The target is a 4Fe-4S ferredoxin-type domain-containing protein from Bacteroidota.

Target sequence: MIKKRYILNFPPQSGDKAFTYHLVKEYDIRINILKAEVYPGKRGSLLLELQGKKENIEKGVEYIKSHKITCESLDKRIRWKEEKCIDCGNCTAVCFAGALNMDKQSWELEFDKSKCVVCELCIPACPLNLFEIDFR

Starting minibinder: SEETRRVGRRLRRMMRQYVEAESQEEVRRVLRENQAEIRQIRMEMVVIIQRNDPEELLRMYRIYREFTREARRSPKSERGRELYMEMLRILQ

Predicted starting complex, target first:
């Protein structure tokens, strides 16, 4: 069981779909609405928290997108506690986006947040647990 | 722990090699020559951290890291000397 937050944006005609019913019934997803700006005949937005098995949430997100509803993860970022880093380099082995690299001169770890795709693979790779999810 | 202090003594020995460096070029040479040893130390630190409270080890590594940054910036600086003396105090 995991929890993930999404920002959904609706075109006007998609607001009448019972997508929340299908998420609960078809994918066994628990839904908590954290913020809603939905008006008849206008574009709307929802901030949802989805709770369920990872596979089911992924299927539910695909279902939502299939109905021309944009579904983006809340702006989550990887935060790195640089001060405690020992420059072991384990995280660079799993960062295929190239955001984490060893500096060629100092051999210290560098993190280029602009290249990060928030795949979260670095989190278990760090023996000191220096990477975490930061929302905002 | 004895493992932690052994790592600290190796870090101190490498720091001493920088003490005699008079230029940024000499500092870079020392850095290159120590790459294999620091890489091995980092691997040992991963193992030690998984078995022990890492606080003392992290403190020593932070001092080493800041020291090498300072040595690259300004060889033989007063700040660099202060960091070296702090490492000596920890290893008492």
């Amino acid at each position: 069981m995991i929890k993930k937050r999404y920002i959904l944006n609706f075109p006007p005609q998609s607001g009448d779909k019972a997508f929340t019913y299908h998420l609960v019934k078809e994918y066994d997803i628990r839904i908590n609405i954290l913020k809603a700006e939905v008006y008849p005949g206008k574009r709307g937005s929802l901030l949802l928290e989805l709770q369920g098995k990872k596979e089911n949430i992924e299927k539910g997100v695909e279902y939502i997108k299939s109905h021309k509803i944009t579904c983006e993860s809340l702006d989550k970022r990887i935060r790195w506690k640089e001060e405690k880093c020992i420059d072991c380099g384990n995280c660079t082995a799993v960062c295929f986006a190239g955001a984490l690299n060893m500096d060629k001169q100092s051999w210290e770890l560098e993190f280029d947040k602009s290249k990060c795709v928030v795949c979260e693979l670095c989190i278990p790779a760090c023996p000191l647990n220096l990477f975490e999810i930061d929302f905002r | 722990s004895e493992e932690t202090r052994r790592v600290g003594r190796r870090l101190r020995r490498m720091m001493r090699q920088y003490v005699e460096a008079e230029s940024q070029e000499e500092v870079r040479r020392v850095l290159r020559e120590n790459q294999a040893e620091i890489r091995q130390i980092r691997m040992e630190m991963v193992v030690i951290i998984q078995r022990n409270d890492p606080e003392e080890l992290l403190r020593m590594y932070r001092i080493y890291r800041e020291f090498t940054r300072e040595a690259r910036r300004s060889p033989k600086s007063e700040r660099g000397r202060e960091l070296y003396m702090e490492m000596l105090r920890i290893l008492q």

Every structure and outcome here is a computed prediction, with no affinity measurement behind it.

The first design makes four mutations to the starting sequence, our initial reference. In helix 2, Q35N shortens a glutamine that hydrogen-bonds to target Trp107, M45K replaces a methionine against target Ile86, and V46Y enlarges a valine touching target Cys88 and Pro127. In helix 3, R69K alters an arginine paired with target Glu82 and Glu108. The calculation disfavors the set and finds no reliable pose. Charge and bulk beside a hydrophobic patch may be responsible.

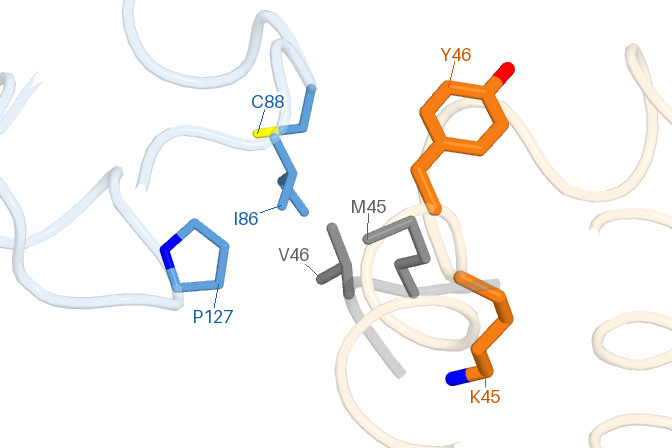
V46Y and M45K overlaid on the reference pose near target Ile86, Cys88 and Pro127, with old side chains gray, new ones orange and target residues blue. In every panel, a dashed line is a polar contact in that particular model; only those that persist from model to model count as bonds in the text.

Next, Q35I removes the polar group that meets target Trp107, while Y61L replaces a helix 3 tyrosine that lies against target Ile86 and Asp87, hydrogen-bonding to the former's backbone and to the latter. This design ranks worse, and its placement is uncertain. Neither new side chain can hydrogen-bond, a likely cost.

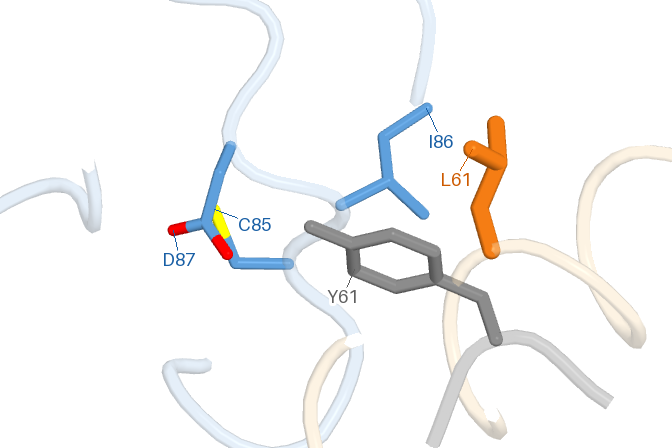
Y61L beside target Cys85, Ile86 and Asp87.

Q35L is then paired with R42M. Binder Gln35 contacts the target's Trp107, and Arg42, also in helix 2, reaches that residue's backbone while resting on target Asp87. The pair is predicted to be harmful. No clear pose emerges, perhaps because polar links again give way to hydrophobic groups.

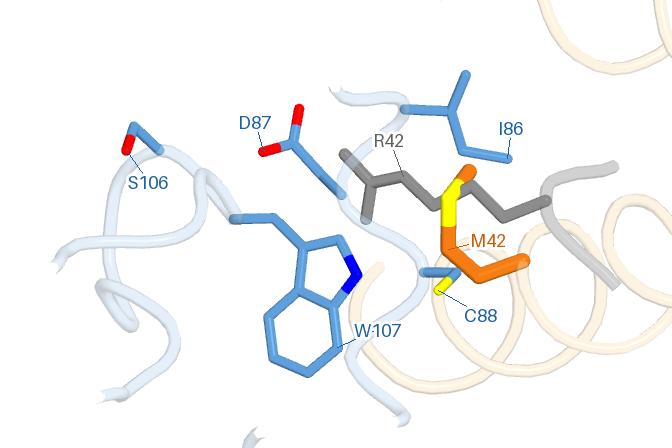
R42M near target Asp87 and Trp107.

Another design combines Q35R, at the contact with target Trp107, with I49L, where helix 2 meets target Ile86 and Leu128, and R65K. Arg65, in helix 3, forms salt bridges with target Asp87 and Glu108 and bonds to the target's Glu82 backbone. The calculation favors this design, which becomes the reference.

Arg35 and Leu49 keep their predecessors' packing partners, and Lys65 retains the Asp87 salt bridge and lies against Glu108. The binder lets go of target Glu82 and Cys88, but its Gln50 now bonds to the backbone of target Pro127, and its Asp53 and Leu58 engage target Lys84. A better overall seating may explain the gain, though no single mutation can claim it.

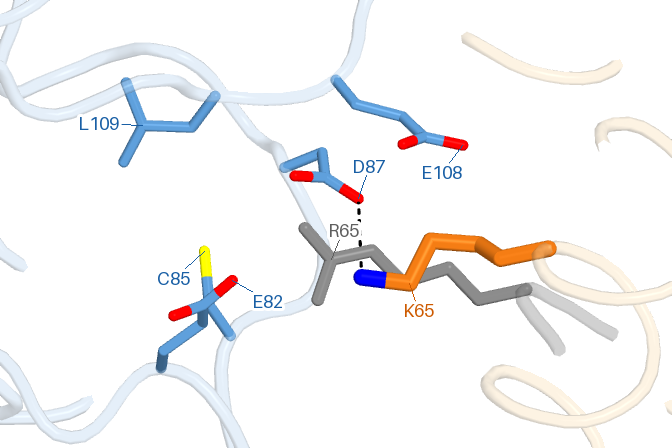
R65K among target Glu82, Asp87 and Glu108.

On this background come L31M, at a helix 2 residue that grazes target Gln105 to Trp107, and M45V, against target Ile86. With them are R62Q, at a helix 3 arginine bonded to the target's Glu83 backbone, and K65R, reverting the partner of target Asp87. The result ranks worse, without a dependable pose. Valine's short reach and lower helix propensity could contribute.

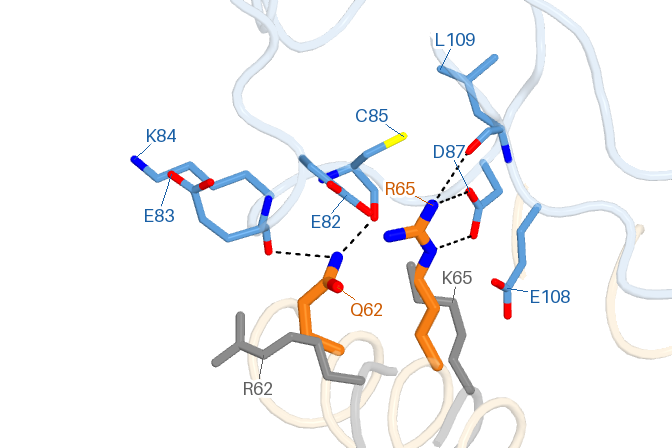
K65R and R62Q near target Glu83, Asp87 and Glu108.

I38M in helix 2 and P54A in the following loop change residues with no lasting target contact. They are predicted to be strongly beneficial, and both enter the reference. The new residues also stay off the target. Binder Arg42 moves its backbone hydrogen bond from target Trp107 to Ile86, Arg72 in helix 3 settles against target Ser106, and Asp53 loses its salt bridge. These shifts hardly explain so large a gain; the mutations may act through the binder's own helix packing.

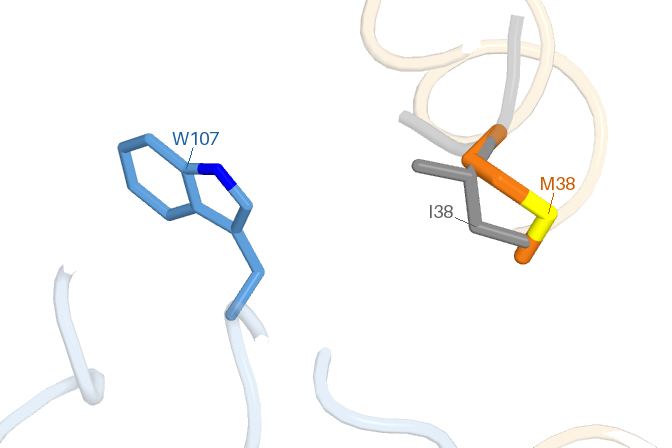
I38M with target Trp107.

R42Y and Y61G now replace two binder residues that grip target Ile86 and Asp87. In the same design, R69E reverses a charge facing target Glu108, and R72Q changes the residue on target Ser106. It ranks far worse and has no credible pose. Glycine removes the ring altogether and tends to weaken a helix, while glutamate probably repels Glu108.

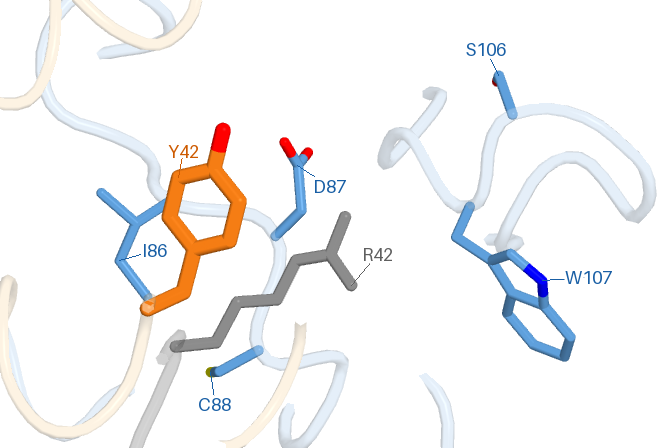
R42Y overlaid on the reference pose near target Ile86, Asp87 and Trp107.

M45I, L49V and Y61H all change binder residues touching target Ile86; Leu49 also reaches target Leu128, and Tyr61 target Asp87. The calculation strongly disfavors them. Ile45 and His61 still touch Ile86, but Val49 keeps only Leu128, and histidine makes none of tyrosine's hydrogen bonds. Binder Val46 and Leu58 lose packing too. A new salt bridge from binder Glu55 to target Lys84 apparently cannot make up for the looser fit.

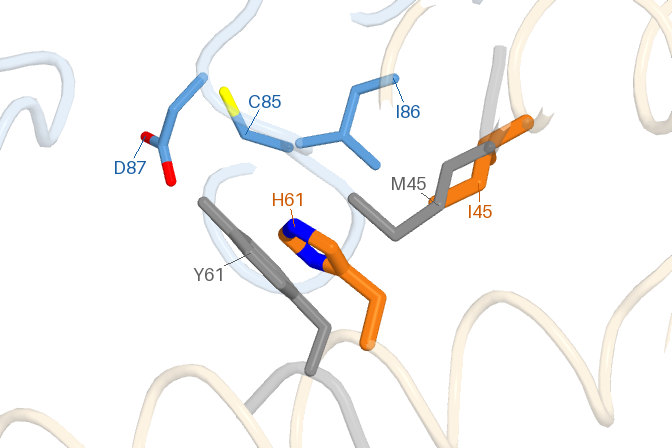
Y61H and M45I around target Ile86 and Asp87.

K65N and R69E replace the binder's salt-bridge partners for target Asp87 and Glu108, respectively. They are predicted to be highly deleterious, and the model cannot place the binder with confidence. Turning this stretch of helix 3 from positive to negative plausibly sets it against the target's acidic surface.

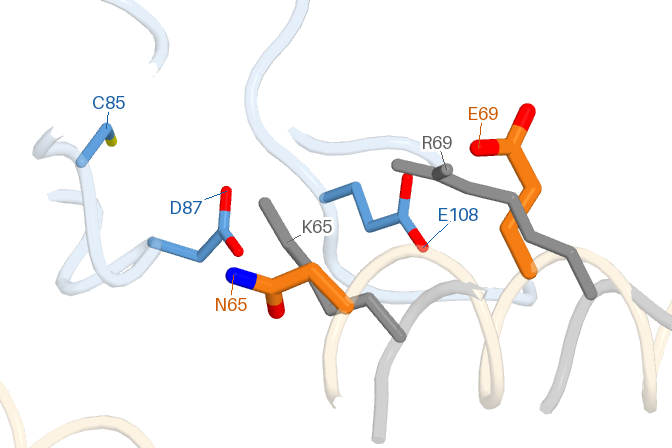
K65N and R69E overlaid on the reference pose beside target Asp87 and Glu108.

The next design works along helix 3, with L58A at the contact with target Lys84, Y61W at target Ile86 and Asp87, K65E at Asp87, and R69I at target Glu108. It ranks much worse, with no trustworthy pose. Likely liabilities include an acid facing an acid and a larger ring lacking tyrosine's hydroxyl.

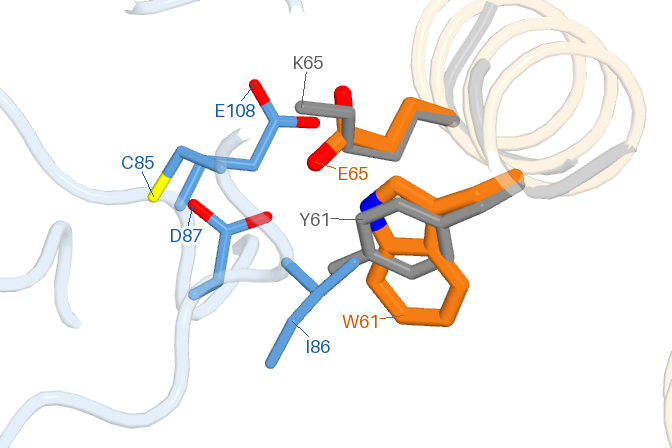
Y61W and K65E overlaid on the reference pose near target Ile86, Asp87 and Glu108.

L58V shortens the residue on target Lys84, and K65V replaces the lysine spanning target Asp87 and Glu108. This pair is disfavored. The valines still touch Lys84 and Glu108, respectively, but the Asp87 salt bridge disappears. Binder Arg42 and Gln50 also lose their backbone hydrogen bonds, although Arg62 finds one to target Cys85. Packing alone seems a poor substitute for charge pairing here.

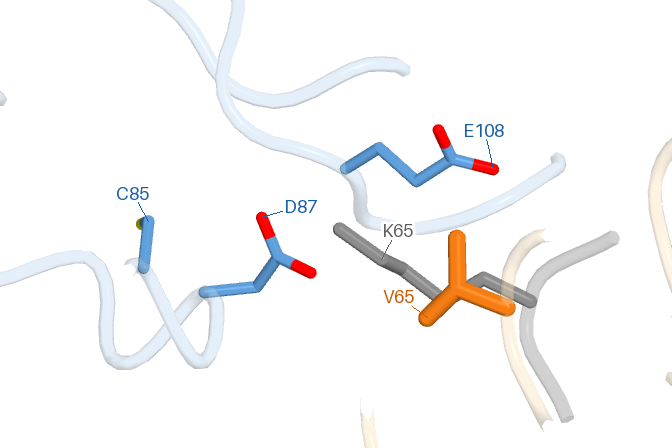
K65V near target Asp87 and Glu108.

In helix 2, R35L changes the residue on target Trp107, R42K the one bonded to the target's Ile86 backbone, and Q50E the one bonded to its Pro127 backbone. The trio is predicted to be harmful. Leu35 keeps Trp107, Lys42 trades Ile86 for the Asp87 backbone, and Glu50 only brushes Pro127 and Leu128. Glutamate cannot normally donate a hydrogen bond to a carbonyl, which may account for part of the loss.

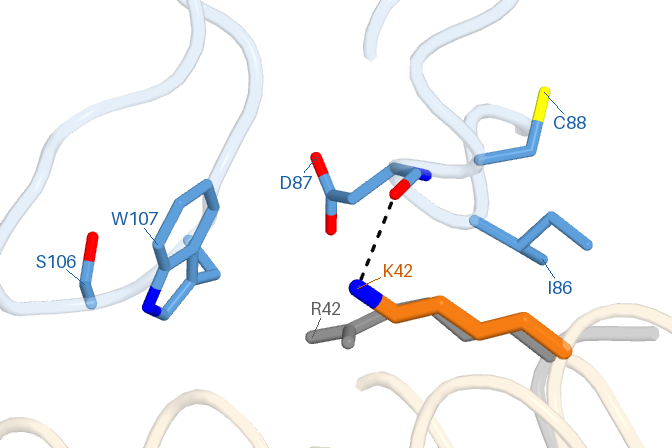
R42K beside target Ile86 and Asp87.

R42F and Y61F put phenylalanines at two positions facing target Ile86 and Asp87, alongside L58A at target Lys84 and K65Q at the Asp87 salt bridge. The design is strongly disfavored and its pose unresolved. Stripping both the hydroxyl and the positive charges from around Asp87 probably leaves that acid poorly compensated.

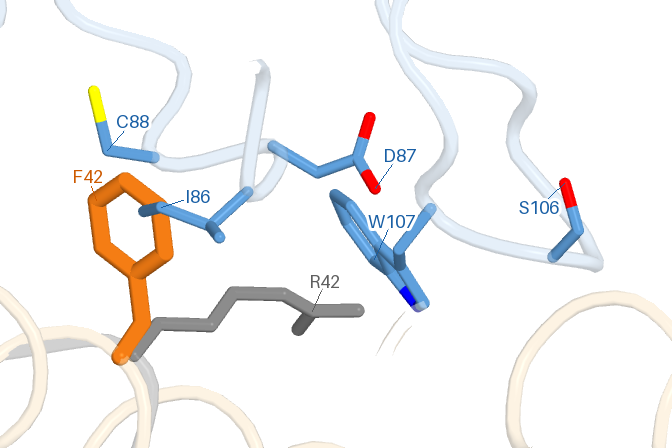
R42F overlaid on the reference pose near target Ile86, Asp87 and Trp107.

T4D in helix 1 and P75A in a loop alter residues without steady target contacts. They come with L31M and T68S, in helices 2 and 3, whose original side chains just skim target Gln105 and Glu108, respectively. The set is predicted to be helpful and is carried into the reference. None of the new residues holds the target. Binder Arg72 gains a salt bridge to Glu108, however, and Arg42 gains packing on target Trp107 while giving up its Ile86 hydrogen bond. The benefit appears indirect and cannot be assigned to one mutation.

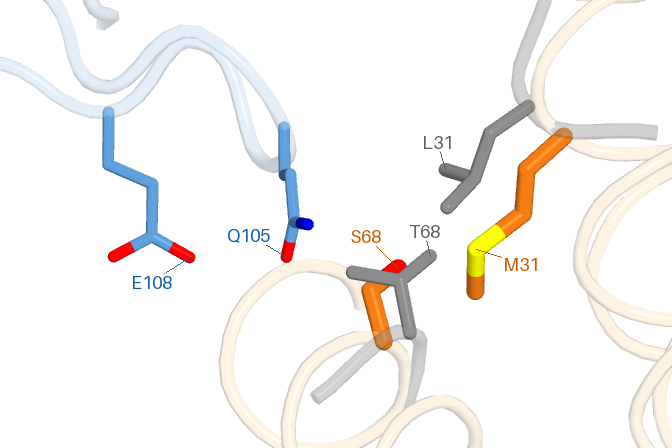
L31M and T68S with target Gln105 and Glu108.

R35L, at a residue now only near target Lys104 and Gln105, joins M45N and Y61E, which replace side chains covering target Ile86. Tyr61 also bonds to target Asp87. This design ranks far worse and yields no convincing pose. Polar groups presumably suit Ile86 poorly, and Glu61 would bring a like charge up to Asp87.

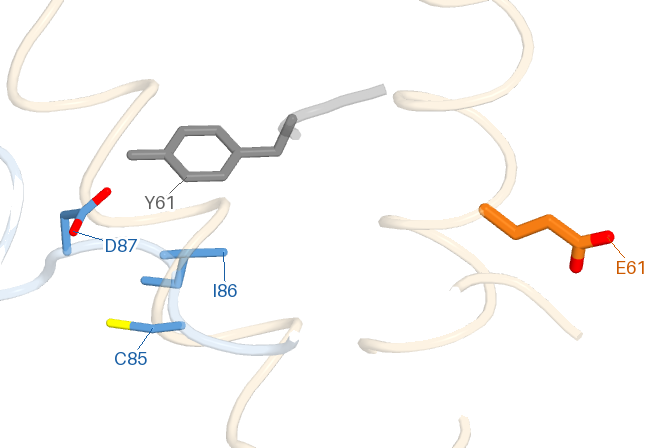
Y61E overlaid on the reference pose beside target Ile86 and Asp87.

R42Q replaces the arginine lying across target Ile86, Asp87 and Trp107. V46I enlarges the residue on Ile86 and target Pro127, and R62Q changes the partner of the target's Glu83 backbone. The combination is predicted to be neutral, so the reference stands. Gln42 bonds to the Ile86 and Asp87 backbones, while Ile46 and Gln62 preserve the earlier contacts. Hydrogen bonding may therefore matter more than charge at binder positions 42 and 62.

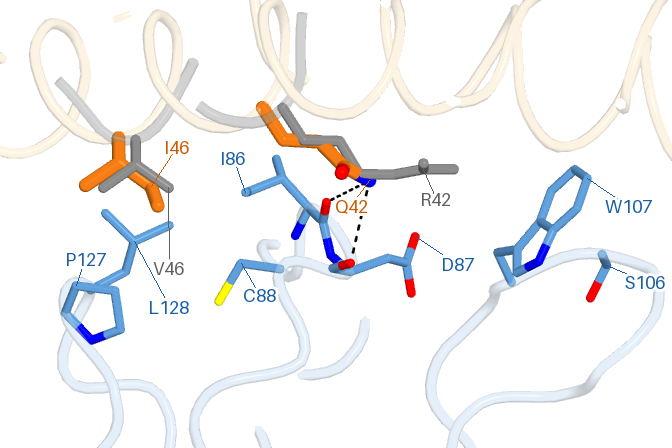
R42Q and V46I near target Ile86, Asp87 and Pro127.

L49W enlarges the residue between target Ile86 and Leu128, and R72H replaces the arginine touching target Ser106 and paired with Glu108. The pair is predicted to be very harmful. Trp49 keeps Leu128 but exchanges Ile86 for target Lys84, while His72 merely grazes target Gln105. Both an oversized ring and the missing salt bridge are plausible causes.

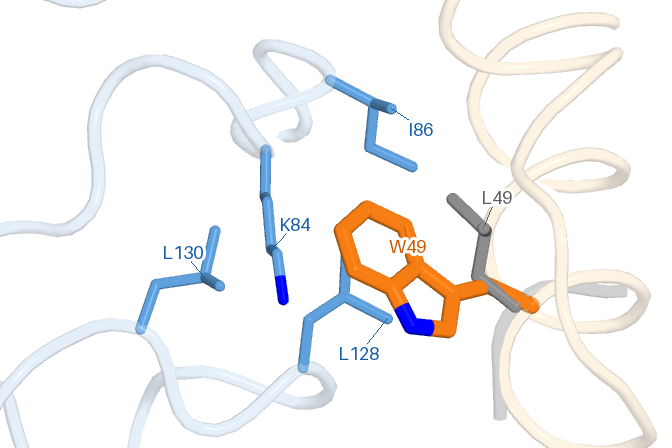
L49W among target Lys84, Ile86 and Leu128.

R42M and R62M substitute methionine for the arginines on target Ile86, Asp87 and Trp107 and on the target's Glu83 backbone, respectively. This ranks worse. Met42 makes only glancing contact, Met62 rests on target Lys84, and binder Tyr61 stops packing against Asp87. Glutamines were tolerated at these positions, which suggests that polar tips matter at one or both.

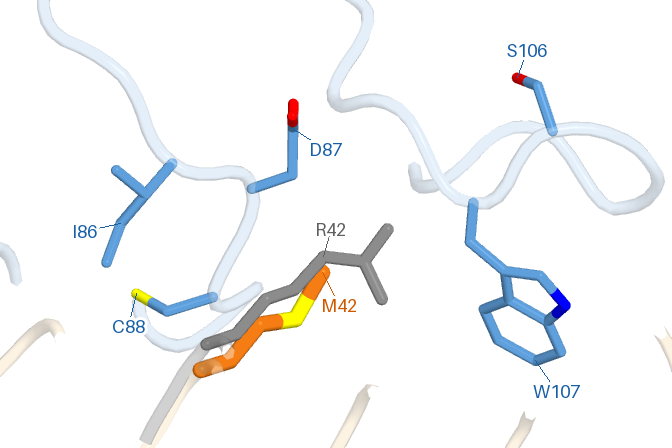
R42M near target Ile86, Asp87 and Cys88.

V46L, at target Ile86 and Pro127, is combined with L58Q at target Lys84, K65R at target Asp87 and Glu108, and R72L at target Ser106 and Glu108. The calculation disfavors the design. Leu46 additionally reaches target Leu128, Arg65 keeps the Asp87 salt bridge, and binder Arg42 and Ser68 gain hydrogen bonds. But Gln58 scarcely meets Lys84, Leu72 cannot pair with Glu108, and binder Arg62 loses its backbone bond. Those losses seem to outweigh the gains.

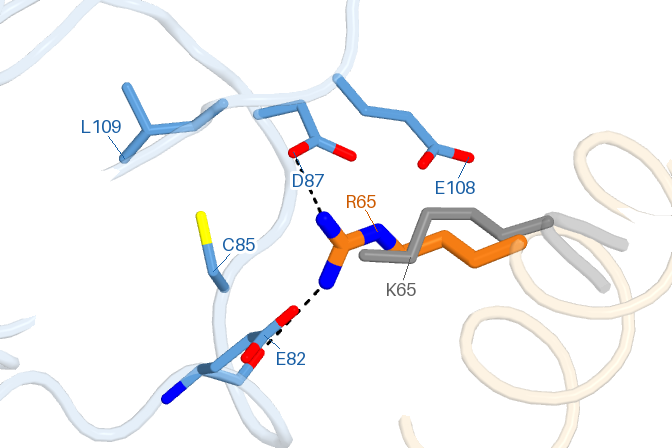
K65R beside target Asp87 and Glu108.

The best design overall ranks far better than the start and has a confidently predicted interface. It carries T4D, L31M, Q35R, I38M, I49L, P54A, R65K, T68S and P75A.

Final sequence: SEEDRRVGRRLRRMMRQYVEAESQEEVRRVMRENRAEMRQIRMEMVVILQRNDAEELLRMYRIYKEFSREARRSAKSERGRELYMEMLRILQ

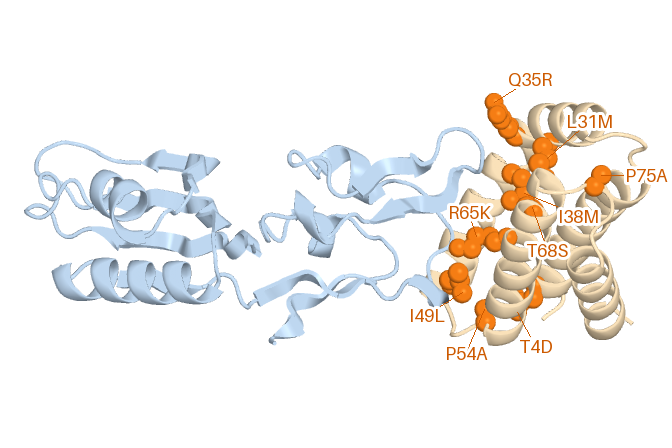
The final complex, with the target pale blue, the binder pale orange and side chains that differ from the start as orange spheres.

The predictions favor a binder that covers the target's Ile86, Pro127 and Leu128 with medium-sized hydrophobic side chains: Met45, Val46 or Ile46, and Leu49, with Leu58 against nearby target Lys84. Binder Tyr61 supplies both packing and hydrogen bonds at target Ile86 and Asp87, and every design replacing it ranks worse, though always with other mutations present.

Around that patch, the calculations prefer positive charge at binder positions 65, 69 and 72, facing target Asp87 and Glu108. They also favor hydrogen-bond donors along the target's backbone: arginine or glutamine at binder positions 42 and 62, and glutamine at 50. They argue against acids facing Asp87 or Glu108, polar or bulky replacements in the hydrophobic patch, and nonpolar substitutes for those donors. Positions off the interface deserve attention too, since the largest predicted gain comes from mutations with no steady target contact.